# Fitting an antibody to a charged surface of NO66

A protein surface that mixes acids and bases poses an awkward problem for a binder. Each charge that gets covered gives up water and needs a partner in return, yet a side chain that attracts one residue may repel its neighbor. Our site, a patch of strands and loops, posed that problem on the JmjC domain of NO66, the bifunctional lysine-specific demethylase and histidyl-hydroxylase of Drosophila willistoni.

The target sequence: CSIRILNPSTYLPGLRTMCSLMQEFFHCLVGANVYLTPPNSQGFAPHFDDIEAFVLQVEGRKRWRLYMPLQPSDVLARESSGNYTPDQLGEPIFDEVLKPGDVLYFPRGTVHQAITEKKHHSLHITLSVYQQQAYANLLEKLMPMV

The starting antibody Fv: VH: QVQLQESGPGLVKPSETLSLTCTVSGFSISRYAWHWVRQAPGKGLEWLGVIIRGKSPEYNTPFTSRLTISVDTSKNQFSLKLSSVTAADTAVYYCARGQTSYATHWGQGTLVTVSS VL: EIVLTQSPDFQSVTPKEKVTITCRASQSIYDNLHWYQQKPDQSPKLLIKHADELASGIPSRFSGSGSGTDFTLTINSLEAEDAATYYCQQYFSRPLTFGQGTKLEIK

In silico complex, binder last:
Amino acid sequence: CSIRILNPSTYLPGLRTMCSLMQEFFHCLVGANVYLTPPNSQGFAPHFDDIEAFVLQVEGRKRWRLYMPLQPSDVLARESSGNYTPDQLGEPIFDEVLKPGDVLYFPRGTVHQAITEKKHHSLHITLSVYQQQAYANLLEKLMPMV
Amino acid sequence: QVQLQESGPGLVKPSETLSLTCTVSGFSISRYAWHWVRQAPGKGLEWLGVIIRGKSPEYNTPFTSRLTISVDTSKNQFSLKLSSVTAADTAVYYCARGQTSYATHWGQGTLVTVSS
Amino acid sequence: EIVLTQSPDFQSVTPKEKVTITCRASQSIYDNLHWYQQKPDQSPKLLIKHADELASGIPSRFSGSGSGTDFTLTINSLEAEDAATYYCQQYFSRPLTFGQGTKLEIK
Repeated sequence: CSIRILNPSTYLPGLRTMCSLMQEFFHCLVGANVYLTPPNSQGFAPHFDDIEAFVLQVEGRKRWRLYMPLQPSDVLARESSGNYTPDQLGEPIFDEVLKPGDVLYFPRGTVHQAITEKKHHSLHITLSVYQQQAYANLLEKLMPMV
Repeated sequence: QVQLQESGPGLVKPSETLSLTCTVSGFSISRYAWHWVRQAPGKGLEWLGVIIRGKSPEYNTPFTSRLTISVDTSKNQFSLKLSSVTAADTAVYYCARGQTSYATHWGQGTLVTVSS
Repeated sequence: EIVLTQSPDFQSVTPKEKVTITCRASQSIYDNLHWYQQKPDQSPKLLIKHADELASGIPSRFSGSGSGTDFTLTINSLEAEDAATYYCQQYFSRPLTFGQGTKLEIK
């Protein structure tokens, strides 16, 4: 299982500065969480959230899978889902390993799952952005993989 | 259902350019990763390259000077051009869809013979 | 470039037997390996992702295992339709490379 560090911006001046710059740019609240996942452990079960997410891979490697929303009402969802089981999901729209320096973006309502590779730890930062669709074109420039 | 079909000349003369097109139906080419893979007669599979919308193509090392992969989103097609061919380039050429590391949907393949 | 060496090159097998095919990488590739099946005159078909994950629609008689440099594809109870050539493929680094193939024939 993963270890989550809440409100890391309190302790990390560089991250605090990044969040502040993003808040100025997007004109909305930006939060951050740090996730440490030991080798050979699962992250989180597949689910979607009600916030925009930027995953910043910092150390190690982690496999990420994204799936289309299962229902039209889940697109840009206003509430998070519960956990899905594997048999509820179809073919992923993204199935890649993130390496240090990679950034993955997905909008709210995107079903996502993260899985550690064998013998690899993972440290990533998730930046959560609460904003309207109007900034989607800039986010595409920051996320060449998606 | 997603279908991929290779098309192009089956015979190409040495030193000329091999040109193939993969036509995709039942799905938009603007998503997923799109591969070219070839197989010489009686031999194994050889990855040639991959393209993802919005990114430069990635090519297998021996082909970087001779290979061009491109996408035409208006026709829902992607193409392969291999210049300066020799008999060693005779193979069945497959187009395929998947992720950057694997392919789940394949065309039927087209034999291209390089002969003088 | 990472070389994958499969063993055996060819195997004649009896239906309902257990069949094991191996793939050895020239360096550690962790679990970054896929397996494909290619029946005569057909396009390749993905069988196993990430060393041990069954691809969608693949019968449970197929399984994969291994990590590092040594990988195994197992067919627990061979069926006649499994006569094909099997390829391993690594994705640890570019370029993507395939093993030379293992051909299975019935009897």

All structures and outcomes here came from computation, and none from experiment. I'll mark antibody residues HC or LC, for heavy or light chain, numbered sequentially along each chain; unmarked residues belong to the target. Each design was built on the best one so far, the incumbent, and compared with it.

## The light-chain loops and CDR-H1

Design 1 combined LC D31E and LC F92E, and its predicted affinity was higher. The starting antibody could not be placed reliably on the target, but this one could. LC Glu92 formed a salt bridge with Arg61 and a backbone hydrogen bond to Lys99, while LC Glu31 lay against Lys118, though near the like charge of Glu117. An acid plausibly suited the basic surroundings of LC 92 better than a ring. Both mutations were carried forward.

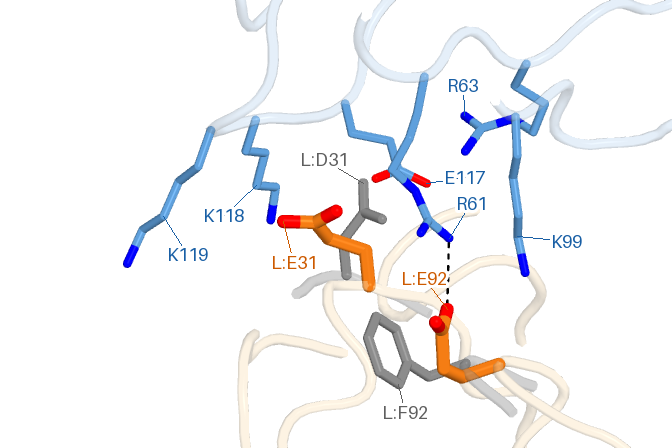
LC D31E and LC F92E near Arg61, Lys99, Glu117 and Lys118, with old side chains gray, new ones orange and target residues blue. Dashes in these pictures mark polar contacts in a single prediction; some don't hold up in repeat predictions, and the text doesn't count them.

Design 2, with HC R31I, HC Y32W and LC N32D, left predicted affinity about the same. HC Ile31 added contact with Ile93, and HC Trp32 with Pro92. LC Asp32 paired with Arg61, but LC Glu92 lost that pairing, perhaps making it an even trade. The incumbent stayed.

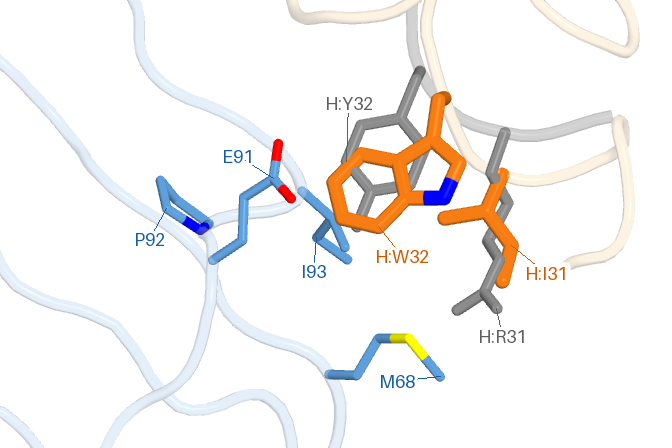
HC Y32W and HC R31I beside Met68, Glu91, Pro92 and Ile93.

LC D52Q and LC E53Y, in design 3, were expected to reduce affinity sharply. LC Asp52 had paired with Lys118, and LC Glu53 with Arg65. With both acids replaced, no dependable binding mode emerged, suggesting that their charges helped position CDR-L2.

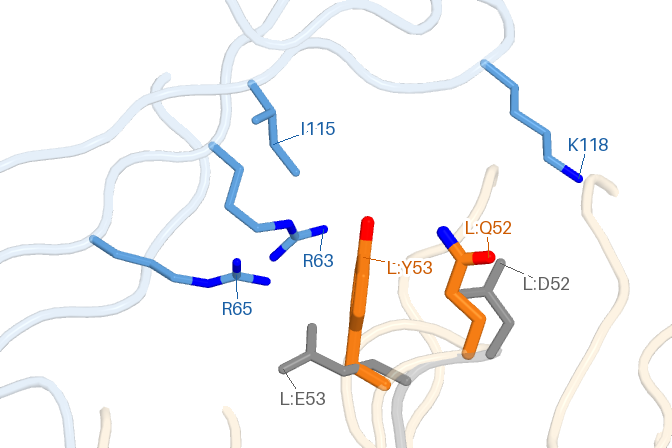
LC E53Y and LC D52Q with Arg63, Arg65, Ile115 and Lys118.

Design 4 brought HC Y32K, LC Y30G and LC D52E, and predicted affinity was lower. LC Glu52 preserved the bridge to Lys118. However, HC Lys32 exchanged packing against Glu91 and Ile93 for a hydrogen bond to the Pro92 backbone, and LC Gly30 gave up the ring that had rested against Arg61 and His120. Lost aromatic surface was a likely cost.

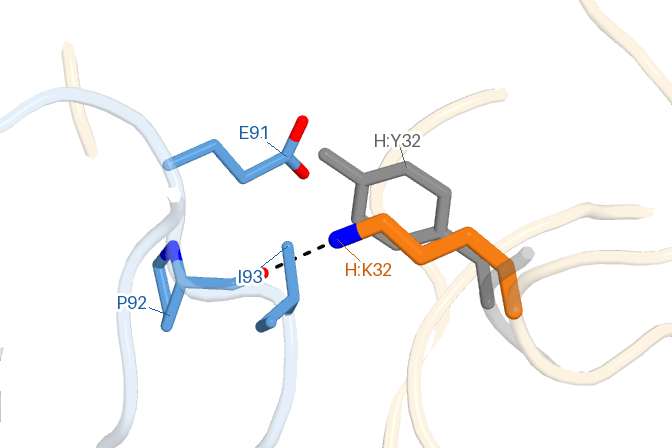
HC Y32K beside Glu91, Pro92 and Ile93.

## CDR-H3 and the edges of the site

In design 5, HC T100R and HC Y102K were expected to hurt badly. HC Thr100 had hydrogen-bonded to Glu96, and HC Tyr102 to Asp95. Offering bases to those acids might sound attractive, but the complex could no longer be modelled with confidence. Opposite charge alone was apparently not enough.

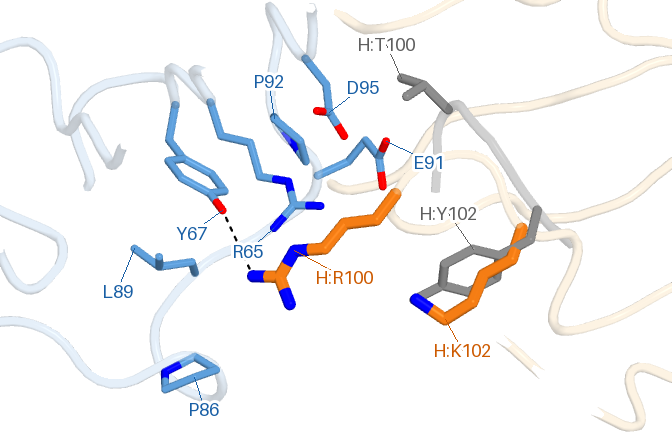
HC T100R and HC Y102K with Arg65, Glu91, Pro92 and Asp95, the old binder overlaid on the new pose.

Design 6 carried HC R31I, HC S56D and LC Y91S, which together were expected to enhance affinity. HC 31 shifted its contact from Met68 to Ile93; the other two positions had no lasting contact before or after. New hydrogen bonds involving backbone joined HC Tyr32 to Pro92, HC Gln99 to Asp95 and HC Thr100 to Glu96. The loops may have settled better against the strand, though no single mutation could be credited. This became the incumbent.

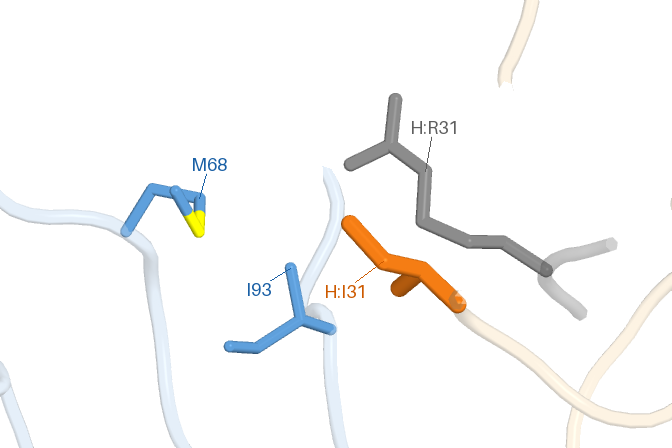
HC R31I with Met68 and Ile93.

With HC K55E, HC H105N and LC K49Y, design 7 had lower predicted affinity. LC Tyr49 removed a positive charge near Arg63, but none of the new side chains did more than graze the target. Meanwhile, HC Thr100 and HC Tyr102 lost their packing against Glu96 and Asp95, which may have outweighed that relief.

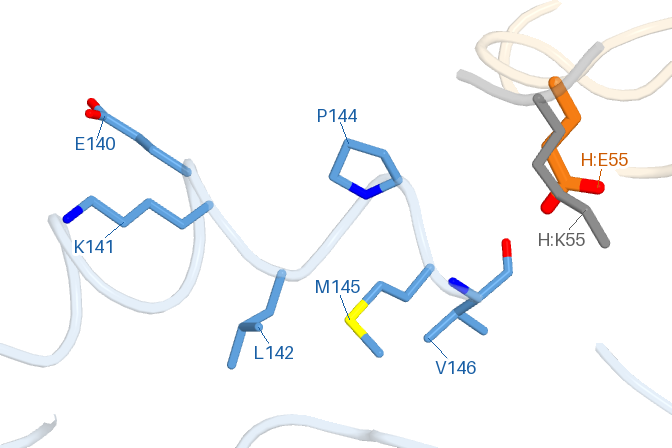
HC K55E near Pro144, Met145 and Val146.

Design 8 paired LC E31H with LC N32Q and was expected neither to help nor to hurt. LC His31 still touched Lys118 but lost the hydrogen bond to its backbone, while LC Gln32 gained one to Glu117. The changes seemingly cancelled, and neither was kept.

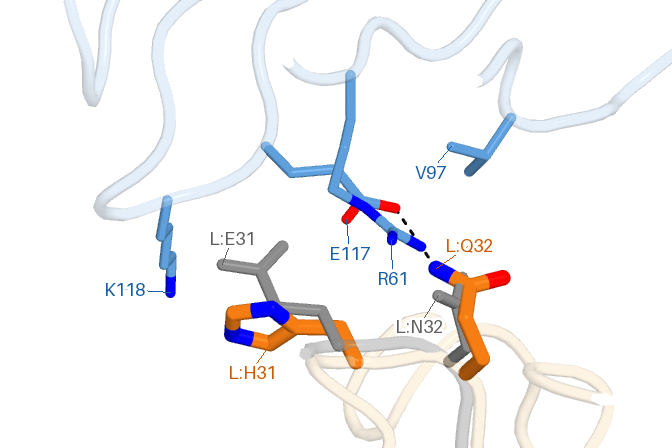
LC E31H and LC N32Q among Arg61, Val97, Glu117 and Lys118.

For design 9, the mutations were HC K55Y, HC S101R and LC H50D, and predicted affinity was far lower. No credible pose remained. HC Ser101 had hydrogen-bonded to Glu96 and LC His50 had leaned on Arg63, whereas HC Lys55 had no regular partner. Arginine may have been too bulky for the serine's place, but the cause was not isolated.

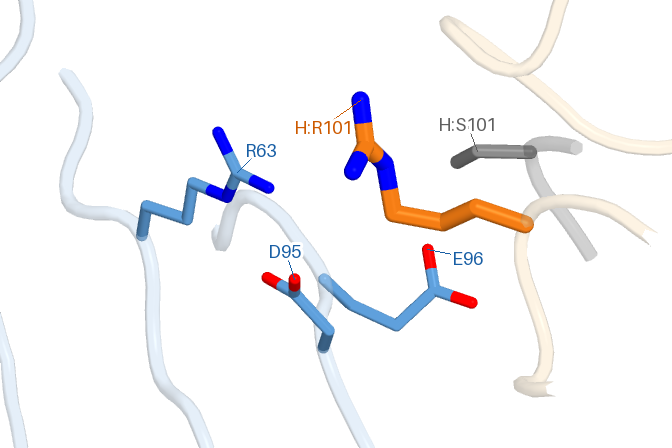
HC S101R with Arg63, Asp95 and Glu96.

HC I52H and HC T100H made up design 10, and were expected to reduce affinity. HC 52 remained without a steady partner. HC His100 kept the backbone hydrogen bond to Glu96 but lost threonine's side-chain bond and packing, so the ring probably fitted that spot less well.

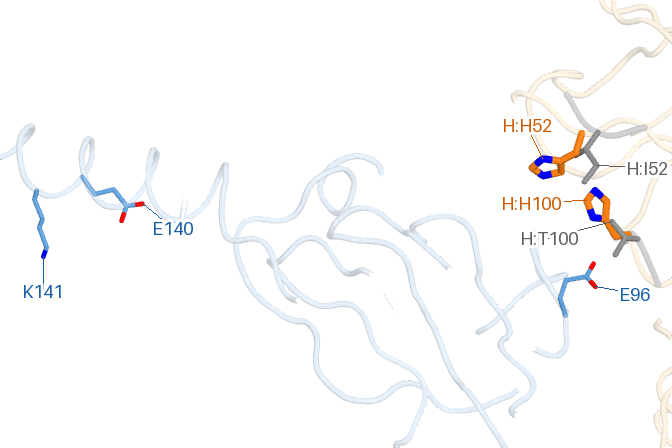
HC T100H and HC I52H with Glu96, Glu140 and Lys141.

## CDR-L1 and the contacts around Asp95

Design 11 introduced HC Y102R, LC Y30Q and LC N32I, with little change in predicted affinity. HC Arg102 replaced a hydrogen bond to Asp95 with a salt bridge, but also sat near Arg63, where repulsion may have offset the gain. LC Gln30 bonded to His120 while giving up tyrosine's contact with Arg61 and Glu117. The incumbent held.

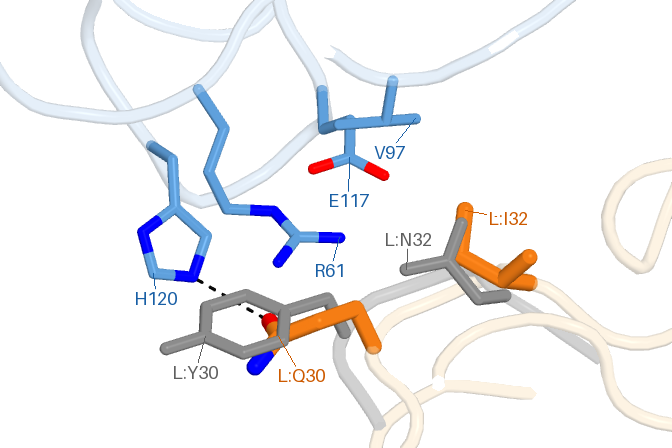
LC Y30Q and LC N32I near Arg61, Val97, Glu117 and His120.

In design 12, HC Q99R, LC Y30H and LC H50W left predicted affinity essentially level. HC Arg99 gained a salt bridge to Glu91 but let go of Phe94 and Asp95. LC His30 bonded to His120, and LC Trp50 spread from Arg63 across Asp95, Glu96 and Val97. Contacts lost by HC Tyr32 and HC Thr100 perhaps balanced these additions, and the design was set aside.

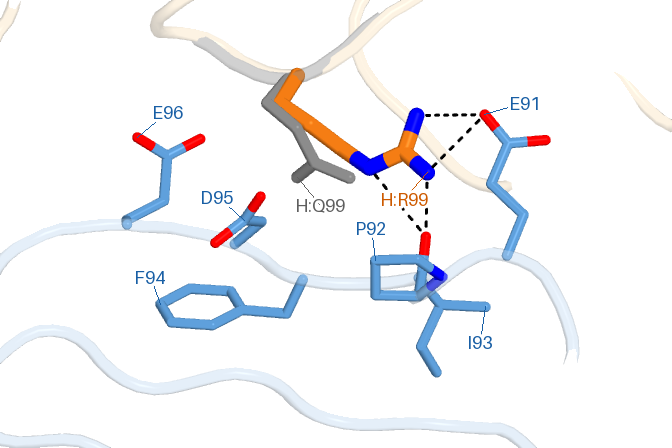
HC Q99R alongside the stretch from Glu91 to Glu96.

Design 13, HC Y102T with LC N32M, roughly matched the incumbent's predicted affinity without replacing it. HC Thr102 no longer reached Asp95, while LC Met32 settled against Val97. Either the tyrosine was dispensable or new packing compensated for it.

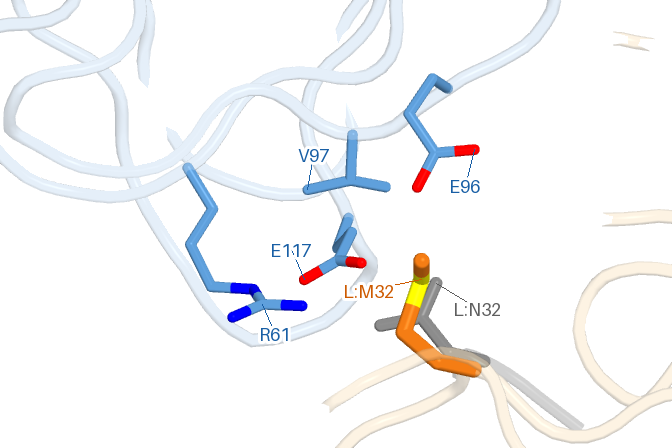
LC N32M with Arg61, Glu96, Val97 and Glu117.

LC Y30Q and LC E31D, in design 14, were expected to hurt. LC Gln30 left Arg61 and bonded to the backbone of Lys118 and Lys119. The shorter LC Asp31 lost glutamate's hold on Lys118 and put its charge near Glu117. Since LC Gln30 had been tolerated in design 11, the aspartate was the stronger suspect.

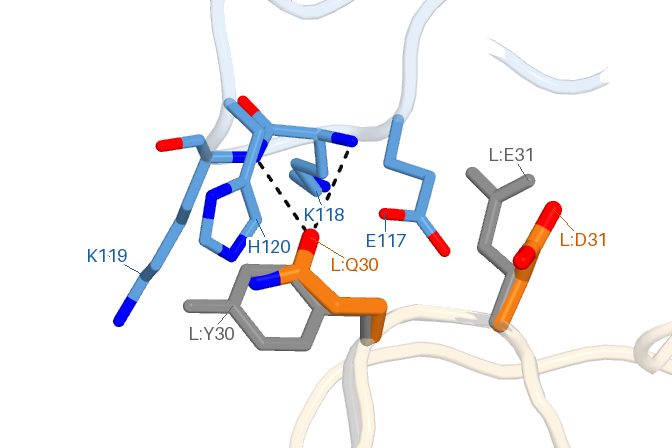
LC Y30Q and LC E31D beside Glu117 through His120, the old binder overlaid on the new pose.

Design 15 combined HC I31R, HC T100Q and LC N32S, and predicted affinity was higher. The restored HC Arg31 touched Met68 instead of Ile93. HC Gln100 retained the packing and backbone bond to Glu96, without threonine's side-chain bond, and LC Ser32 only brushed Arg61 and Val97. These contacts did not explain the gain, but the design became the incumbent.

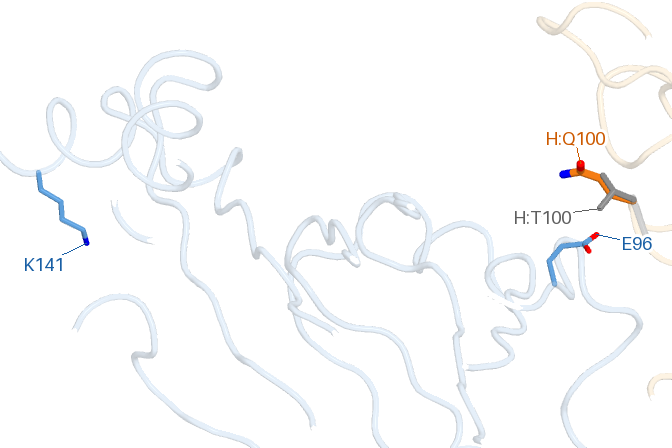
HC T100Q with Glu96 and Lys141.

## The basic patch and the strand facing CDR-H3

Design 16 contained LC D52W and LC E92W, which were expected to reduce affinity greatly. LC Trp52 lost the salt bridge to Lys118. LC Trp92 still lay against Arg61 and Lys99 and kept its backbone bond, but could not pair with their charges. Aromatic bulk seemed a poor substitute for acids here.

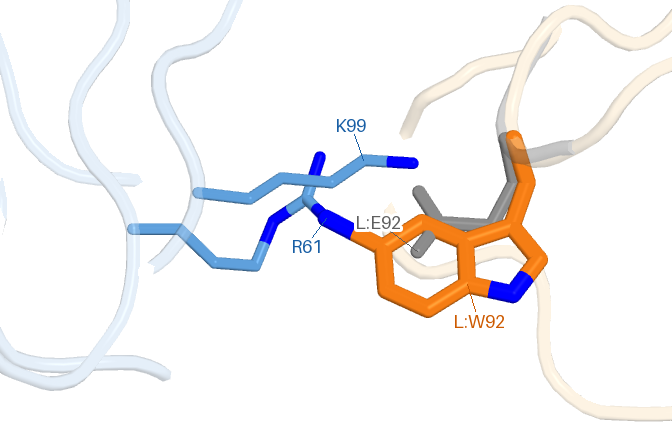
LC E92W with Arg61 and Lys99, the old binder overlaid on the new pose.

With HC R31N, HC R97K and HC Q99F, design 17 showed no clear shift in predicted affinity. HC Asn31 lost contact with Met68, and HC Lys97 lacked arginine's bridge to Glu91. HC Phe99 traded hydrogen bonds for broad contact from Pro92 to Asp95, possibly making up the difference. The mutations were not retained.

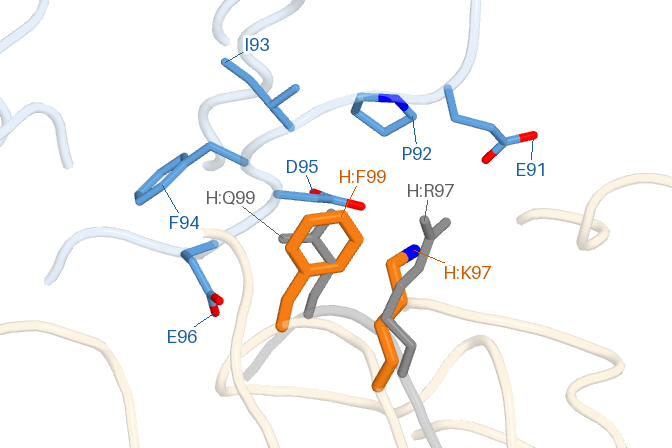
HC Q99F and HC R97K along Glu91 through Glu96.

Design 18 used HC I52T, HC Q99N and LC A55V, a combination expected to hurt. Only HC 99 had been in steady contact, and asparagine there scarcely reached the stretch that glutamine had held. HC Gln100 and HC Ser101 also lost hydrogen bonds to Glu96. Since arginine and phenylalanine had been tolerated at HC 99, reach probably mattered more than the amide.

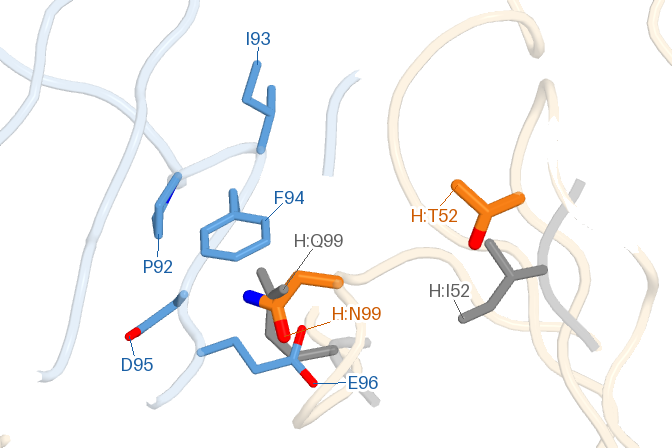
HC Q99N and HC I52T with Pro92 through Glu96.

HC Y102W, HC T104K and LC S32I gave design 19 a much lower predicted affinity. HC Trp102 lost tyrosine's hydrogen bond and close fit to Asp95, while the other two positions stayed peripheral. Design 13 had tolerated losing that contact, so the trouble may have been a wider disturbance, seen in contacts shed by HC Tyr32 and HC Gln100.

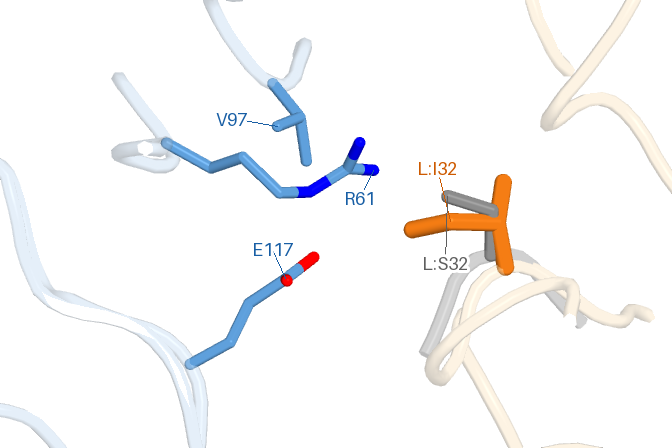
LC S32I near Arg61, Val97 and Glu117.

## The whole interface

Design 15 was the best overall: VH: QVQLQESGPGLVKPSETLSLTCTVSGFSISRYAWHWVRQAPGKGLEWLGVIIRGKDPEYNTPFTSRLTISVDTSKNQFSLKLSSVTAADTAVYYCARGQQSYATHWGQGTLVTVSS VL: EIVLTQSPDFQSVTPKEKVTITCRASQSIYESLHWYQQKPDQSPKLLIKHADELASGIPSRFSGSGSGTDFTLTINSLEAEDAATYYCQQSESRPLTFGQGTKLEIK

It differed from the start by HC S56D and T100Q, and by LC D31E, N32S, Y91S and F92E. Its predicted affinity was far higher than the start's, although its modelled interface was only moderately confident.

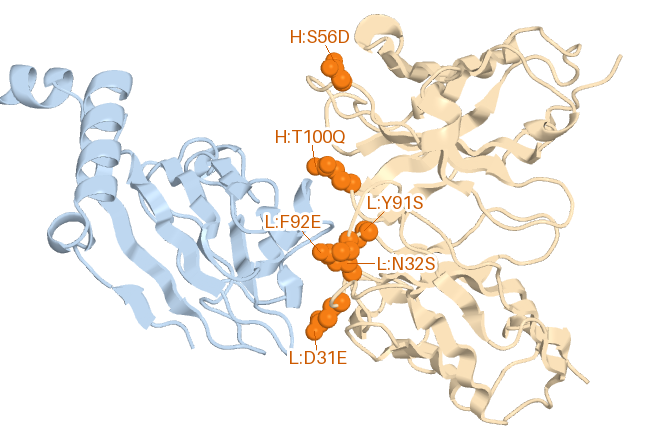
The final complex, with the target pale blue, the binder pale orange and side chains that differ from the start as orange spheres.

So what did this target want? Because mutations came in groups, preferences at single positions remained inferences. On the light chain, the predictions favored acids facing the target's bases: LC Glu92 for Arg61 and Lys99, LC Asp52 for Lys118, and LC Glu53 for Arg63 and Arg65. They also favored enough length at LC 31 to reach Lys118, and a side chain at LC 30, such as tyrosine, that covered His120.

On the heavy chain, they favored a close fit from Glu91 to Glu96. That meant an aromatic ring at HC 32, glutamine or something larger at HC 99, and neutral polar residues facing Glu96, namely glutamine or threonine at HC 100 and serine at HC 101. HC Arg97 and HC Tyr102 supplied partners for Glu91 and Asp95, but appeared replaceable in some combinations.

The predictions argued against swapping the light-chain acids for aromatics, shortening HC 99 or LC 31, and putting arginine at HC 100 or 101 simply because an acid lay opposite.